# Tuning a minibinder against mouse Prolactin-3D1

Prolactin-3D1 is a mouse placental hormone of the prolactin family. The site considered here spans several helices and neighbouring loops, where charged side chains lie among hydrophobic ones.

Target sequence: SKPTAMVPTEDLYTRLAELLHNTFILAADVYREFDLDFFDKTWITDRTLPLCHTASIHTPENREEVHETKTEDLLKAMINVSISWKEPLKHLVSALTALPGASESMGKKAADIKGRNLVILEGLQTIYNRSQANIEENENFDYPAWSGLEELQSPNEDTHLFAVYNLCRCIKRDIHKIDSYIKVLRCRVVFQNEC

Starting minibinder, 70 residues: MDEELYEELFEKYGDDPEVRRFLDLLAVYVEQHGDEADDDVLYMFADFLENDYDDPFFSVDELARKIFNQ

Backbone model:
């Protein structure tokens, strides 16, 4: 296939939309598989679910807000989310691969998500850079640091499993949101409509 | 609580961990606060699942946080 830099922008949007959709399905599968293998009935009801580490990234929170958000701002939000997942995904892959009783499938799917996140990021950055006539000022992206490593590496099994659960939950949630953003952006470029 | 509807939602959406968690939290809430207050929550949740389940901006876990402070 052609290098990303040689692909027309409209085709990049199409490739990203397909990749994001399929990555969401993969993330939902990992989340469901983890739940089936490790969840007990009272385990989760005794706990408050933490906010995802990406919650501080200012993103549209409903369909109306997405349609009101400029293309550049949606792209920047998506890039920030994708960058913020680089480090947690490395650790999620390791955790799922090493987890006793886990299917080999979960680790492989997590590794696939990690690889797809990098491809998604490259595509988004390519589109964003093409849209910036004076790009010196747009090299800094503001994304939150992930602080969940201690819980993920906890020797306490319940703390460890809860940390893994929340990474699966949050990656699924975040991919779903940016999948919705790419669909709007593709609509704007392909159809040149108010999307 | 409308147990027939509760079981129907469990059967239809119960493969989703977020839905199972919500329904489990609702059952705990009913035990603590009595049956009459919880029918409104159950019907609201059923409506959410029917109309907004596939919406990426509506999260069952975030809904649970708002309703149950969880």
């Amino acid at each position: 296939s052609k290098p990303t830099a040689m692909v027309p922008t409209e085709d990049l949007y199409t490739r990203l939309a397909e990749l994001l959709h399929n990555t969401f399905i993969l993330a939902a599968d990992v989340y469901r598989e983890f739940d089936l293998d490790f969840f007990d009935k009272t385990w989760i009801t005794d706990r408050t679910l933490p906010l995802c580490h990406t919650a501080s990234i200012h993103t549209p929170e409903n369909r109306e807000e997405v349609h009101e958000t400029k293309t550049e701002d949606l792209l920047k939000a998506m890039i920030n989310v994708s960058i913020s997942w680089k480090e947690p995904l490395k650790h999620l892959v390791s955790a799922l691969t090493a987890l006793p009783g886990a299917s080999e499938s979960m680790g492989k799917k997590a590794a696939d998500i990690k690889g797809r996140n990098l491809v998604i990021l490259e595509g988004l950055q390519t589109i964003y850079n093409r849209s910036q006539a004076n790009i010196e000022e747009n090299e800094n992206f503001d994304y939150p640091a992930w602080s969940g490593l201690e819980e993920l590496q906890s020797p306490n099994e319940d703390t460890h499993l809860f940390a893994v659960y929340n990474l699966c939950r949050c990656i699924k949630r975040d991919i779903h949101k940016i999948d919705s953003y790419i669909k709007v952006l593709r609509c704007r470029v392909v159809f040149q409509n108010e999307c | 609580m409308d147990e027939e509807l509760y079981e129907e939602l469990f059967e239809k959406y119960g493969d989703d961990p977020e839905v199972r968690r919500f329904l489990d939290l609702l059952a705990v809430y009913v035990e603590q606060h009595g049956d009459e207050a919880d029918d409104d929550v159950l019907y609201m949740f059923a409506d959410f699942l029917e109309n907004d389940y596939d919406d990426p901006f509506f999260s069952v876990d975030e809904l649970a946080r708002k309703i149950f402070n969880q």

All structures and binding outcomes here came from computation, not experiment. Each round edited the best design so far and was compared with it.

## Helix 4, helix 2 and the loops

In round 1, Arg65Asn left predicted binding about the same. Binder Arg65, in helix 4, had hydrogen-bonded to the backbone of target Leu49 while sitting near target Arg169, another positive charge. Asparagine only grazed Leu49, so relief from repulsion may have offset the lost bond. The edit was not kept.

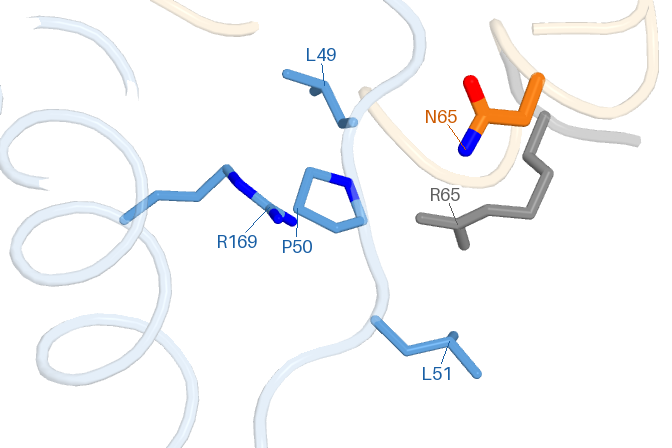
Arg65Asn, with the old side chain gray, the new one orange, and target Leu49, Pro50, Leu51 and Arg169 blue. In every panel, a dashed line is a polar contact in that particular model; the discussion ignores those that don't recur across predictions.

Round 2 combined Arg21Ser with Asp55Tyr, and the modelled interface deteriorated. Binder Arg21, in helix 2, had rested against target Ile44 and Leu49 and hydrogen-bonded to the Arg47 backbone, whereas binder loop residue Asp55 hardly reached target Arg63. Shortening Arg21 plausibly cost packing, but the variant could not be placed reliably and neither edit was tested alone. Both were dropped.

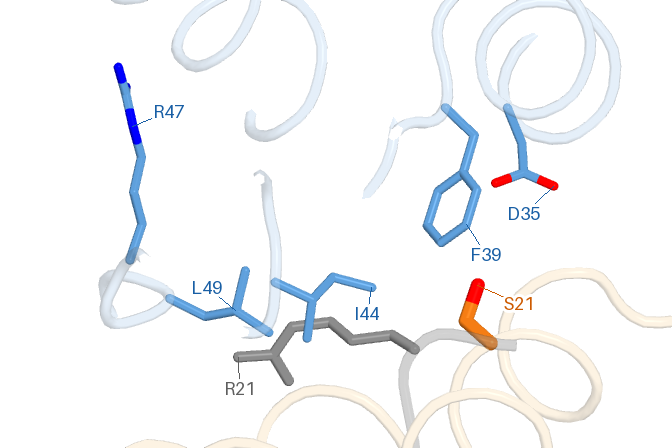
Arg21Ser beside target Asp35, Phe39, Ile44, Arg47 and Leu49.

Pro17Lys and Gln70Trp, in round 3, reduced predicted binding. Binder Pro17 had set helix 2 against target Tyr31 and Asp35, while the binder's terminal Gln70 had hydrogen-bonded to target Thr48 and, backbone to backbone, Leu49. Either edit could have disturbed those contacts. No dependable pose emerged, and the pair was discarded.

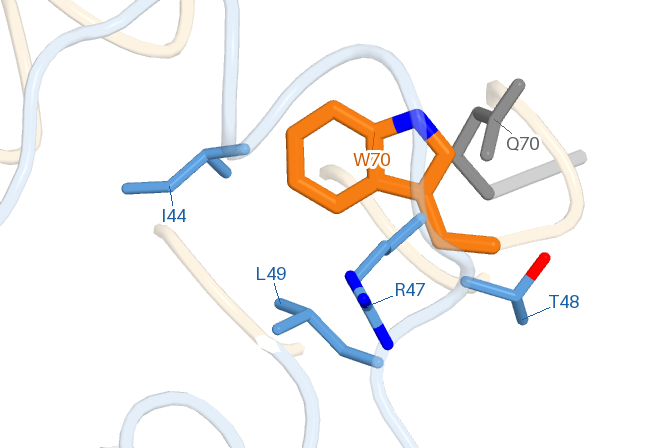
Gln70Trp near target Ile44, Arg47, Thr48 and Leu49.

Round 4 brought Asp55His and Glu62Gln, and predicted binding fell. Binder Asp55 had made little contact, but Glu62 in helix 4 had formed a salt bridge with target Arg173, which neutral glutamine cannot do. That loss was a plausible cause, though the paired edits and uncertain pose left it unproven. Neither edit was retained.

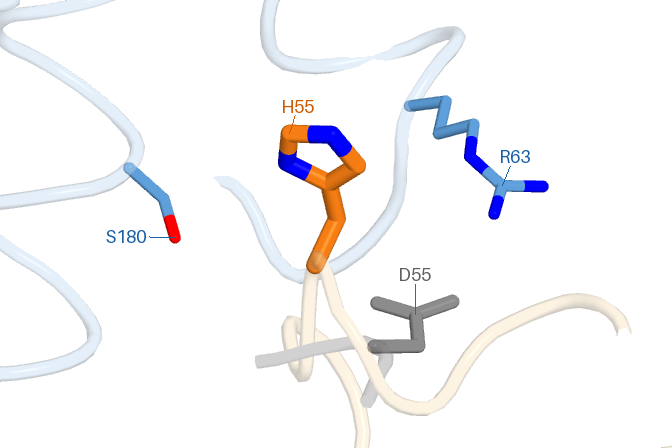
Asp55His with target Arg63 and Ser180.

## The start of helix 2

With Pro17His in round 5, the modelled interface held level. Histidine kept proline's contacts with target Tyr31 and Asp35, reached Arg32 and Leu36, and hydrogen-bonded to Asp35. However, the pose shifted, and binder Arg21 replaced Arg20 as the salt-bridge partner of target Asp35 while leaving target Arg47 and Leu49. Gains and losses apparently cancelled, and proline stayed.

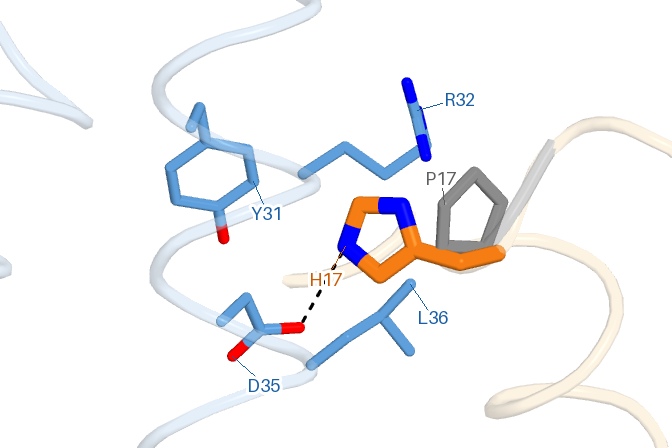
Pro17His, with the old binder laid onto the new pose, beside target Tyr31, Arg32, Asp35 and Leu36.

Round 6 tried Glu18Met, which reduced predicted binding. Binder Glu18 had lain against target Tyr31 and formed a salt bridge with Lys172. Methionine, similar in length but uncharged, gave no reliable placement, suggesting that the charge mattered. The starting design remained the best so far.

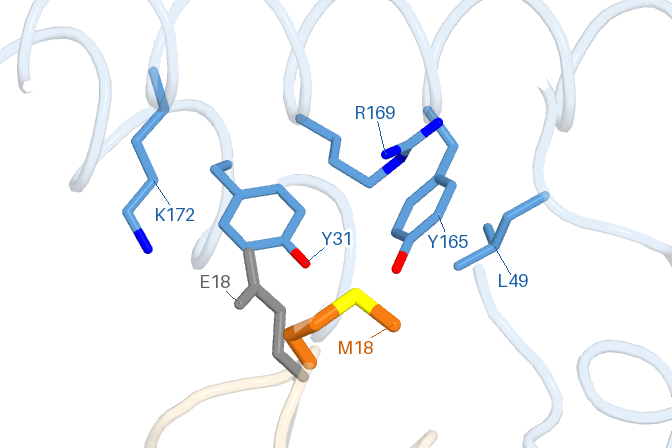
Glu18Met among target Tyr31, Leu49, Tyr165, Arg169 and Lys172.

## The loop before helix 4 and the face of helix 2

Phe57Tyr, in round 7, made no real difference to predicted binding. Like the phenylalanine in this binder loop, tyrosine contacted target Asn62, Arg63, Val66, Ser180 and Tyr181, though it lost Glu61. The added hydroxyl brought no evident benefit and was not carried forward.

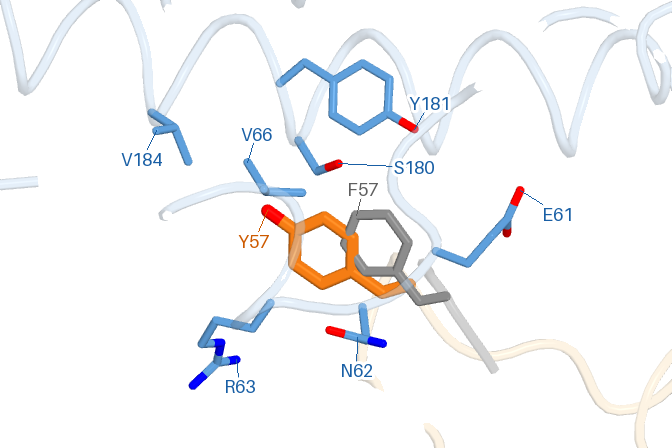
Phe57Tyr with target Glu61, Asn62, Arg63, Val66, Ser180, Tyr181 and Val184.

In round 8, Asp24Tyr improved the modelled interface. Binder Asp24, in helix 2, had leaned on target Thr45, whereas tyrosine lay against target Phe39, Lys41 and Ile44. Its ring probably covered this patch better, since lysine's stalk also offers nonpolar surface. The edit was kept.

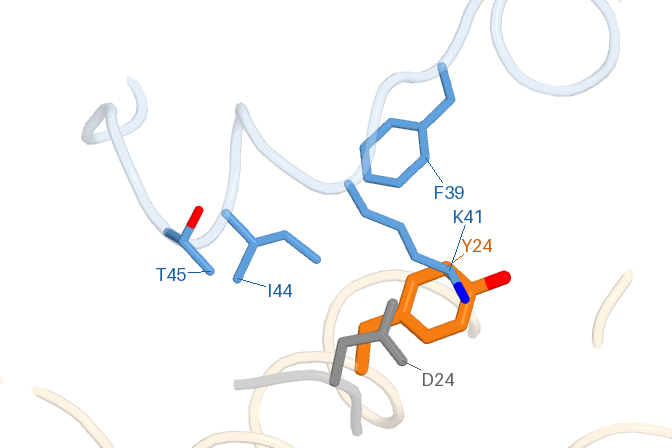
Asp24Tyr beside target Phe39, Lys41, Ile44 and Thr45.

Glu18Asp followed in round 9, and predicted binding improved. The shorter acid preserved the salt bridge to target Lys172, added a hydrogen bond to Tyr31 and regained packing against that ring. Elsewhere, binder Asp61 paired with target Arg169. Together with the methionine result, this suggested that both charge and reach mattered at position 18. Aspartate was carried forward.

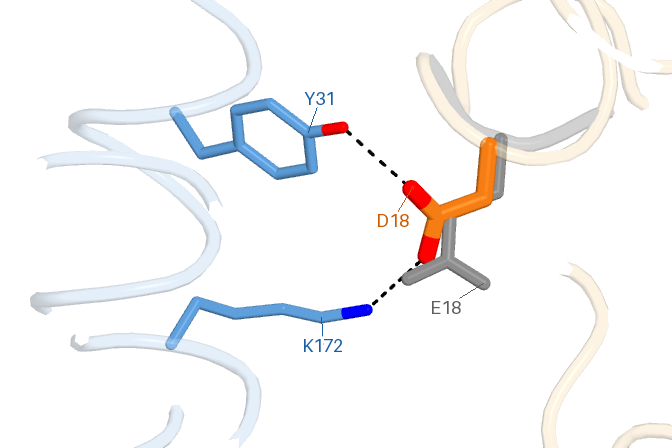
Glu18Asp with target Tyr31 and Lys172.

Round 10 paired Phe57Tyr with Ser59Phe and left predicted binding essentially unchanged. Binder loop residue Ser59 had only brushed target Arg173, while phenylalanine settled against target His176 and Lys177. Meanwhile, binder position 57 lost target Tyr181, and binder Tyr24 lost target Phe39. Packing seemed to be redistributed, and neither edit was adopted.

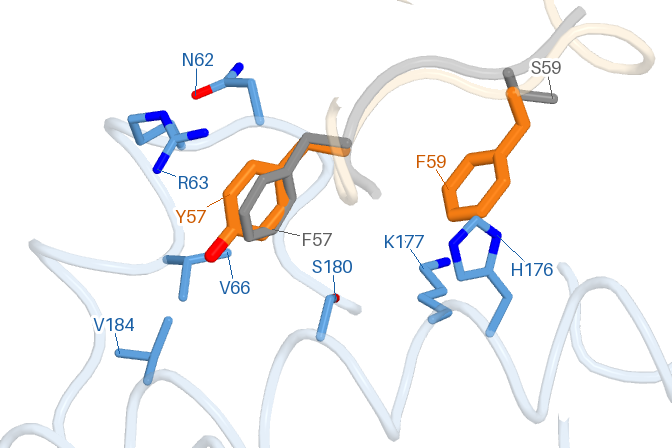
Phe57Tyr and Ser59Phe near target Asn62, Arg63, Val66, His176 and Lys177.

## Charged surfaces of helices 2 and 4

Tyr24Asp and Arg65Val, in round 11, slightly improved the modelled interface. Restoring binder Asp24 traded the ring's contacts with target Phe39 and Ile44 for a salt bridge to Lys41. Binder Val65 made only glancing contact with target Leu51 and Arg169, but removed a like charge beside the latter. Both edits were kept. Since tyrosine had beaten aspartate earlier, valine may have supplied the gain, but it was never isolated, and removing that charge with asparagine had not helped.

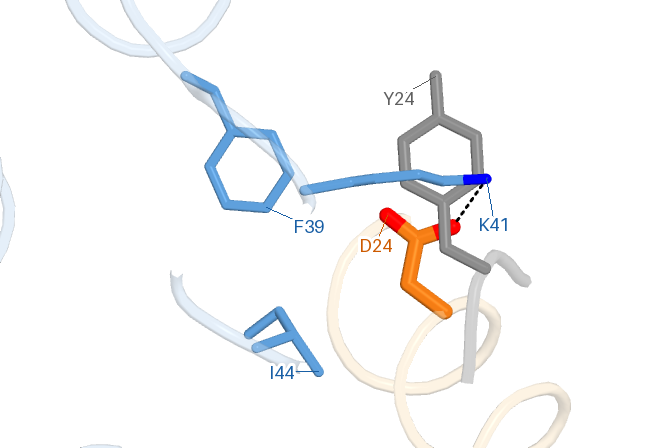
Tyr24Asp beside target Phe39, Lys41 and Ile44.

Round 12 introduced Phe58Val and Glu62Asp, and predicted binding rose slightly. Binder loop residue Phe58 had scarcely met target His176, whereas valine rested on target Asn62. Binder Asp62 held the salt bridge to target Arg173 but, in this model, lost glutamate's bridge to Lys177. The smaller side chains may have seated better, although their contributions could not be separated. Both joined the best design so far.

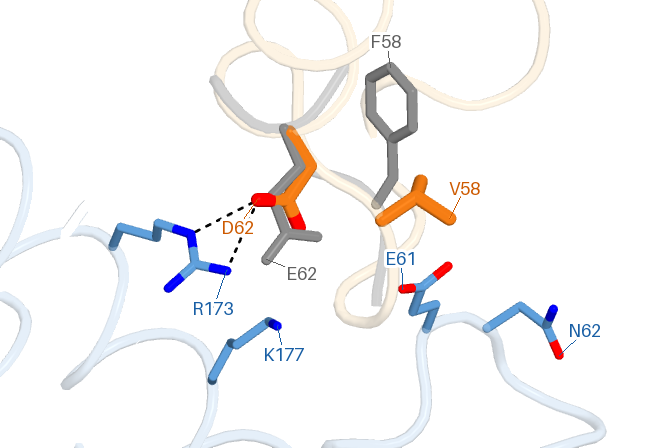
Glu62Asp and Phe58Val with target Glu61, Asn62, Arg173 and Lys177.

## The loop at position 56 and the middle of helix 2

After Pro56Gly in round 13, predicted binding was about the same. Both proline and the more flexible glycine made only marginal contact near target His176 and Ser180. The pose shifted, with binder Asp16 gaining a salt bridge to target Lys172 and binder Asp61 losing one to target Arg173, perhaps an even trade. Proline was retained.

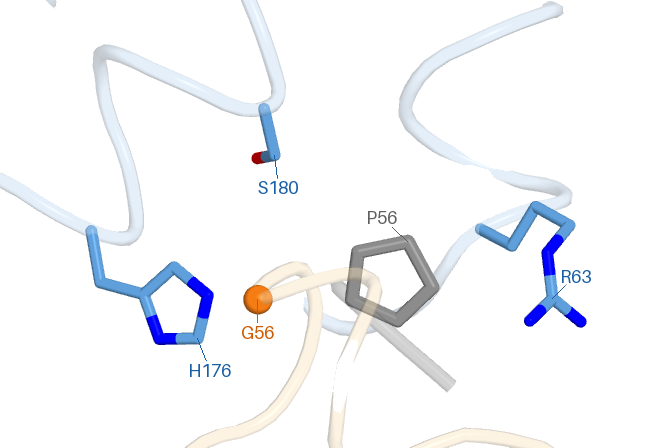
Pro56Gly near target Arg63, His176 and Ser180.

Round 14 combined Arg21Leu and Ala27Glu, and the modelled interface improved. Binder Leu21 gave up arginine's salt bridge to target Asp35 and hydrogen bond to Tyr165, but stayed against hydrophobic Phe39, Ile44 and Leu49. Binder Glu27 formed a salt bridge with target Lys41, where alanine had made no consistent contact. Binder Leu25, Val28 and Tyr29 also came against target Arg47. Nonpolar packing and the added charge pair may together have seated helix 2 better, and both edits were kept.

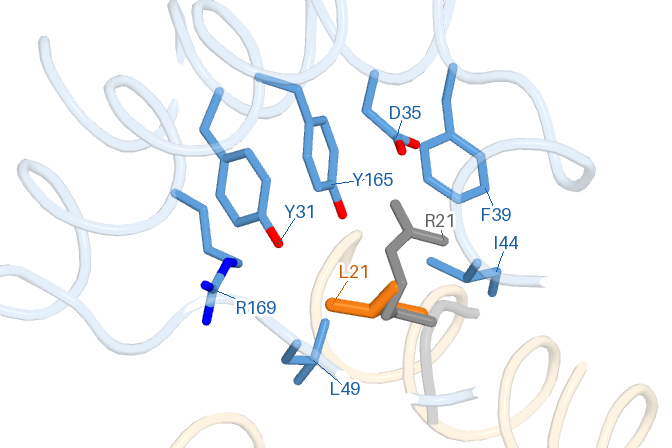
Arg21Leu among target Asp35, Phe39, Ile44, Leu49 and Tyr165.

Asp24Tyr with Pro56Gly, in round 15, left the modelled interface about level. Binder Tyr24 again covered target Phe39, Lys41 and Ile44, at the cost of aspartate's salt bridge, while binder Gly56 remained peripheral. Unlike in round 8, the ring was displacing a charge pair, which may explain why its earlier advantage did not recur. Neither edit was taken up.

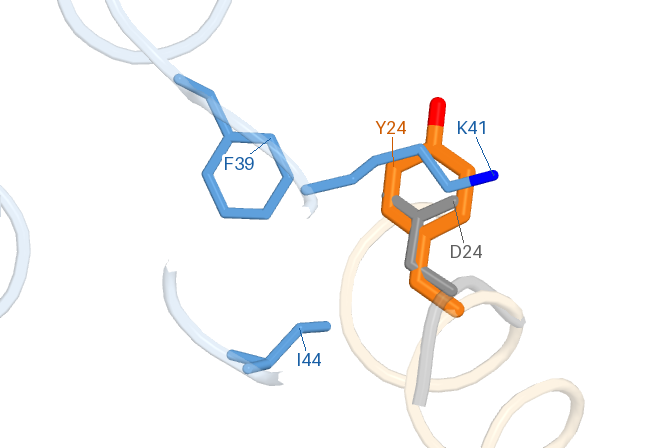
Asp24Tyr with target Phe39, Lys41 and Ile44.

## What the target wants from a binder

The best design overall came from round 14, with predicted binding far better than the start's. It carried Glu18Asp, Arg21Leu, Ala27Glu, Phe58Val, Glu62Asp and Arg65Val.

Final sequence: MDEELYEELFEKYGDDPDVRLFLDLLEVYVEQHGDEADDDVLYMFADFLENDYDDPFVSVDDLAVKIFNQ

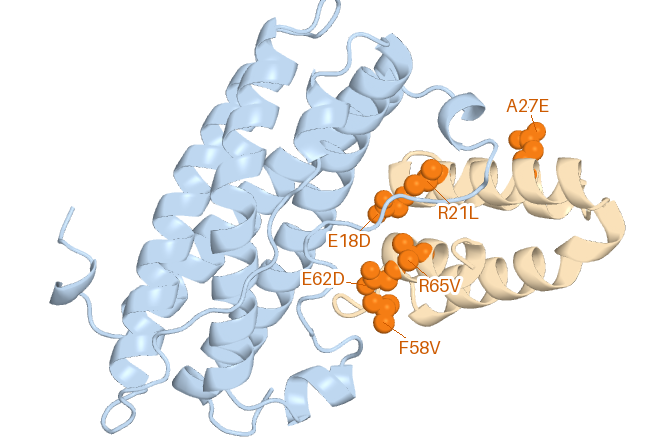
The final complex, with the target pale blue, the binder pale orange and side chains that differ from the start as orange spheres.

The predictions favored acids facing the target's positive charges. The clearest case was binder Asp18, against target Lys172 and Tyr31. Binder Asp24 and Glu27 paired with target Lys41, although tyrosine also served at position 24. In the final model, binder Asp61 and Asp62 together engaged target Arg169, Arg173 and Lys177.

Between these charges, the favored design used nonpolar side chains: binder Leu21, Leu25 and Val28 around target Ile44, binder Val65 on target Leu51, and an aromatic ring at binder position 57 against target Arg63 and Val66. Binder Pro17 and Arg20 held the start of helix 2 against target Asp35.

The predictions argued against removing the acid at binder position 18. More tentatively, because the edits came in pairs, they disfavored neutralizing position 62, shrinking position 21 to serine, and combining lysine at 17 with tryptophan at 70.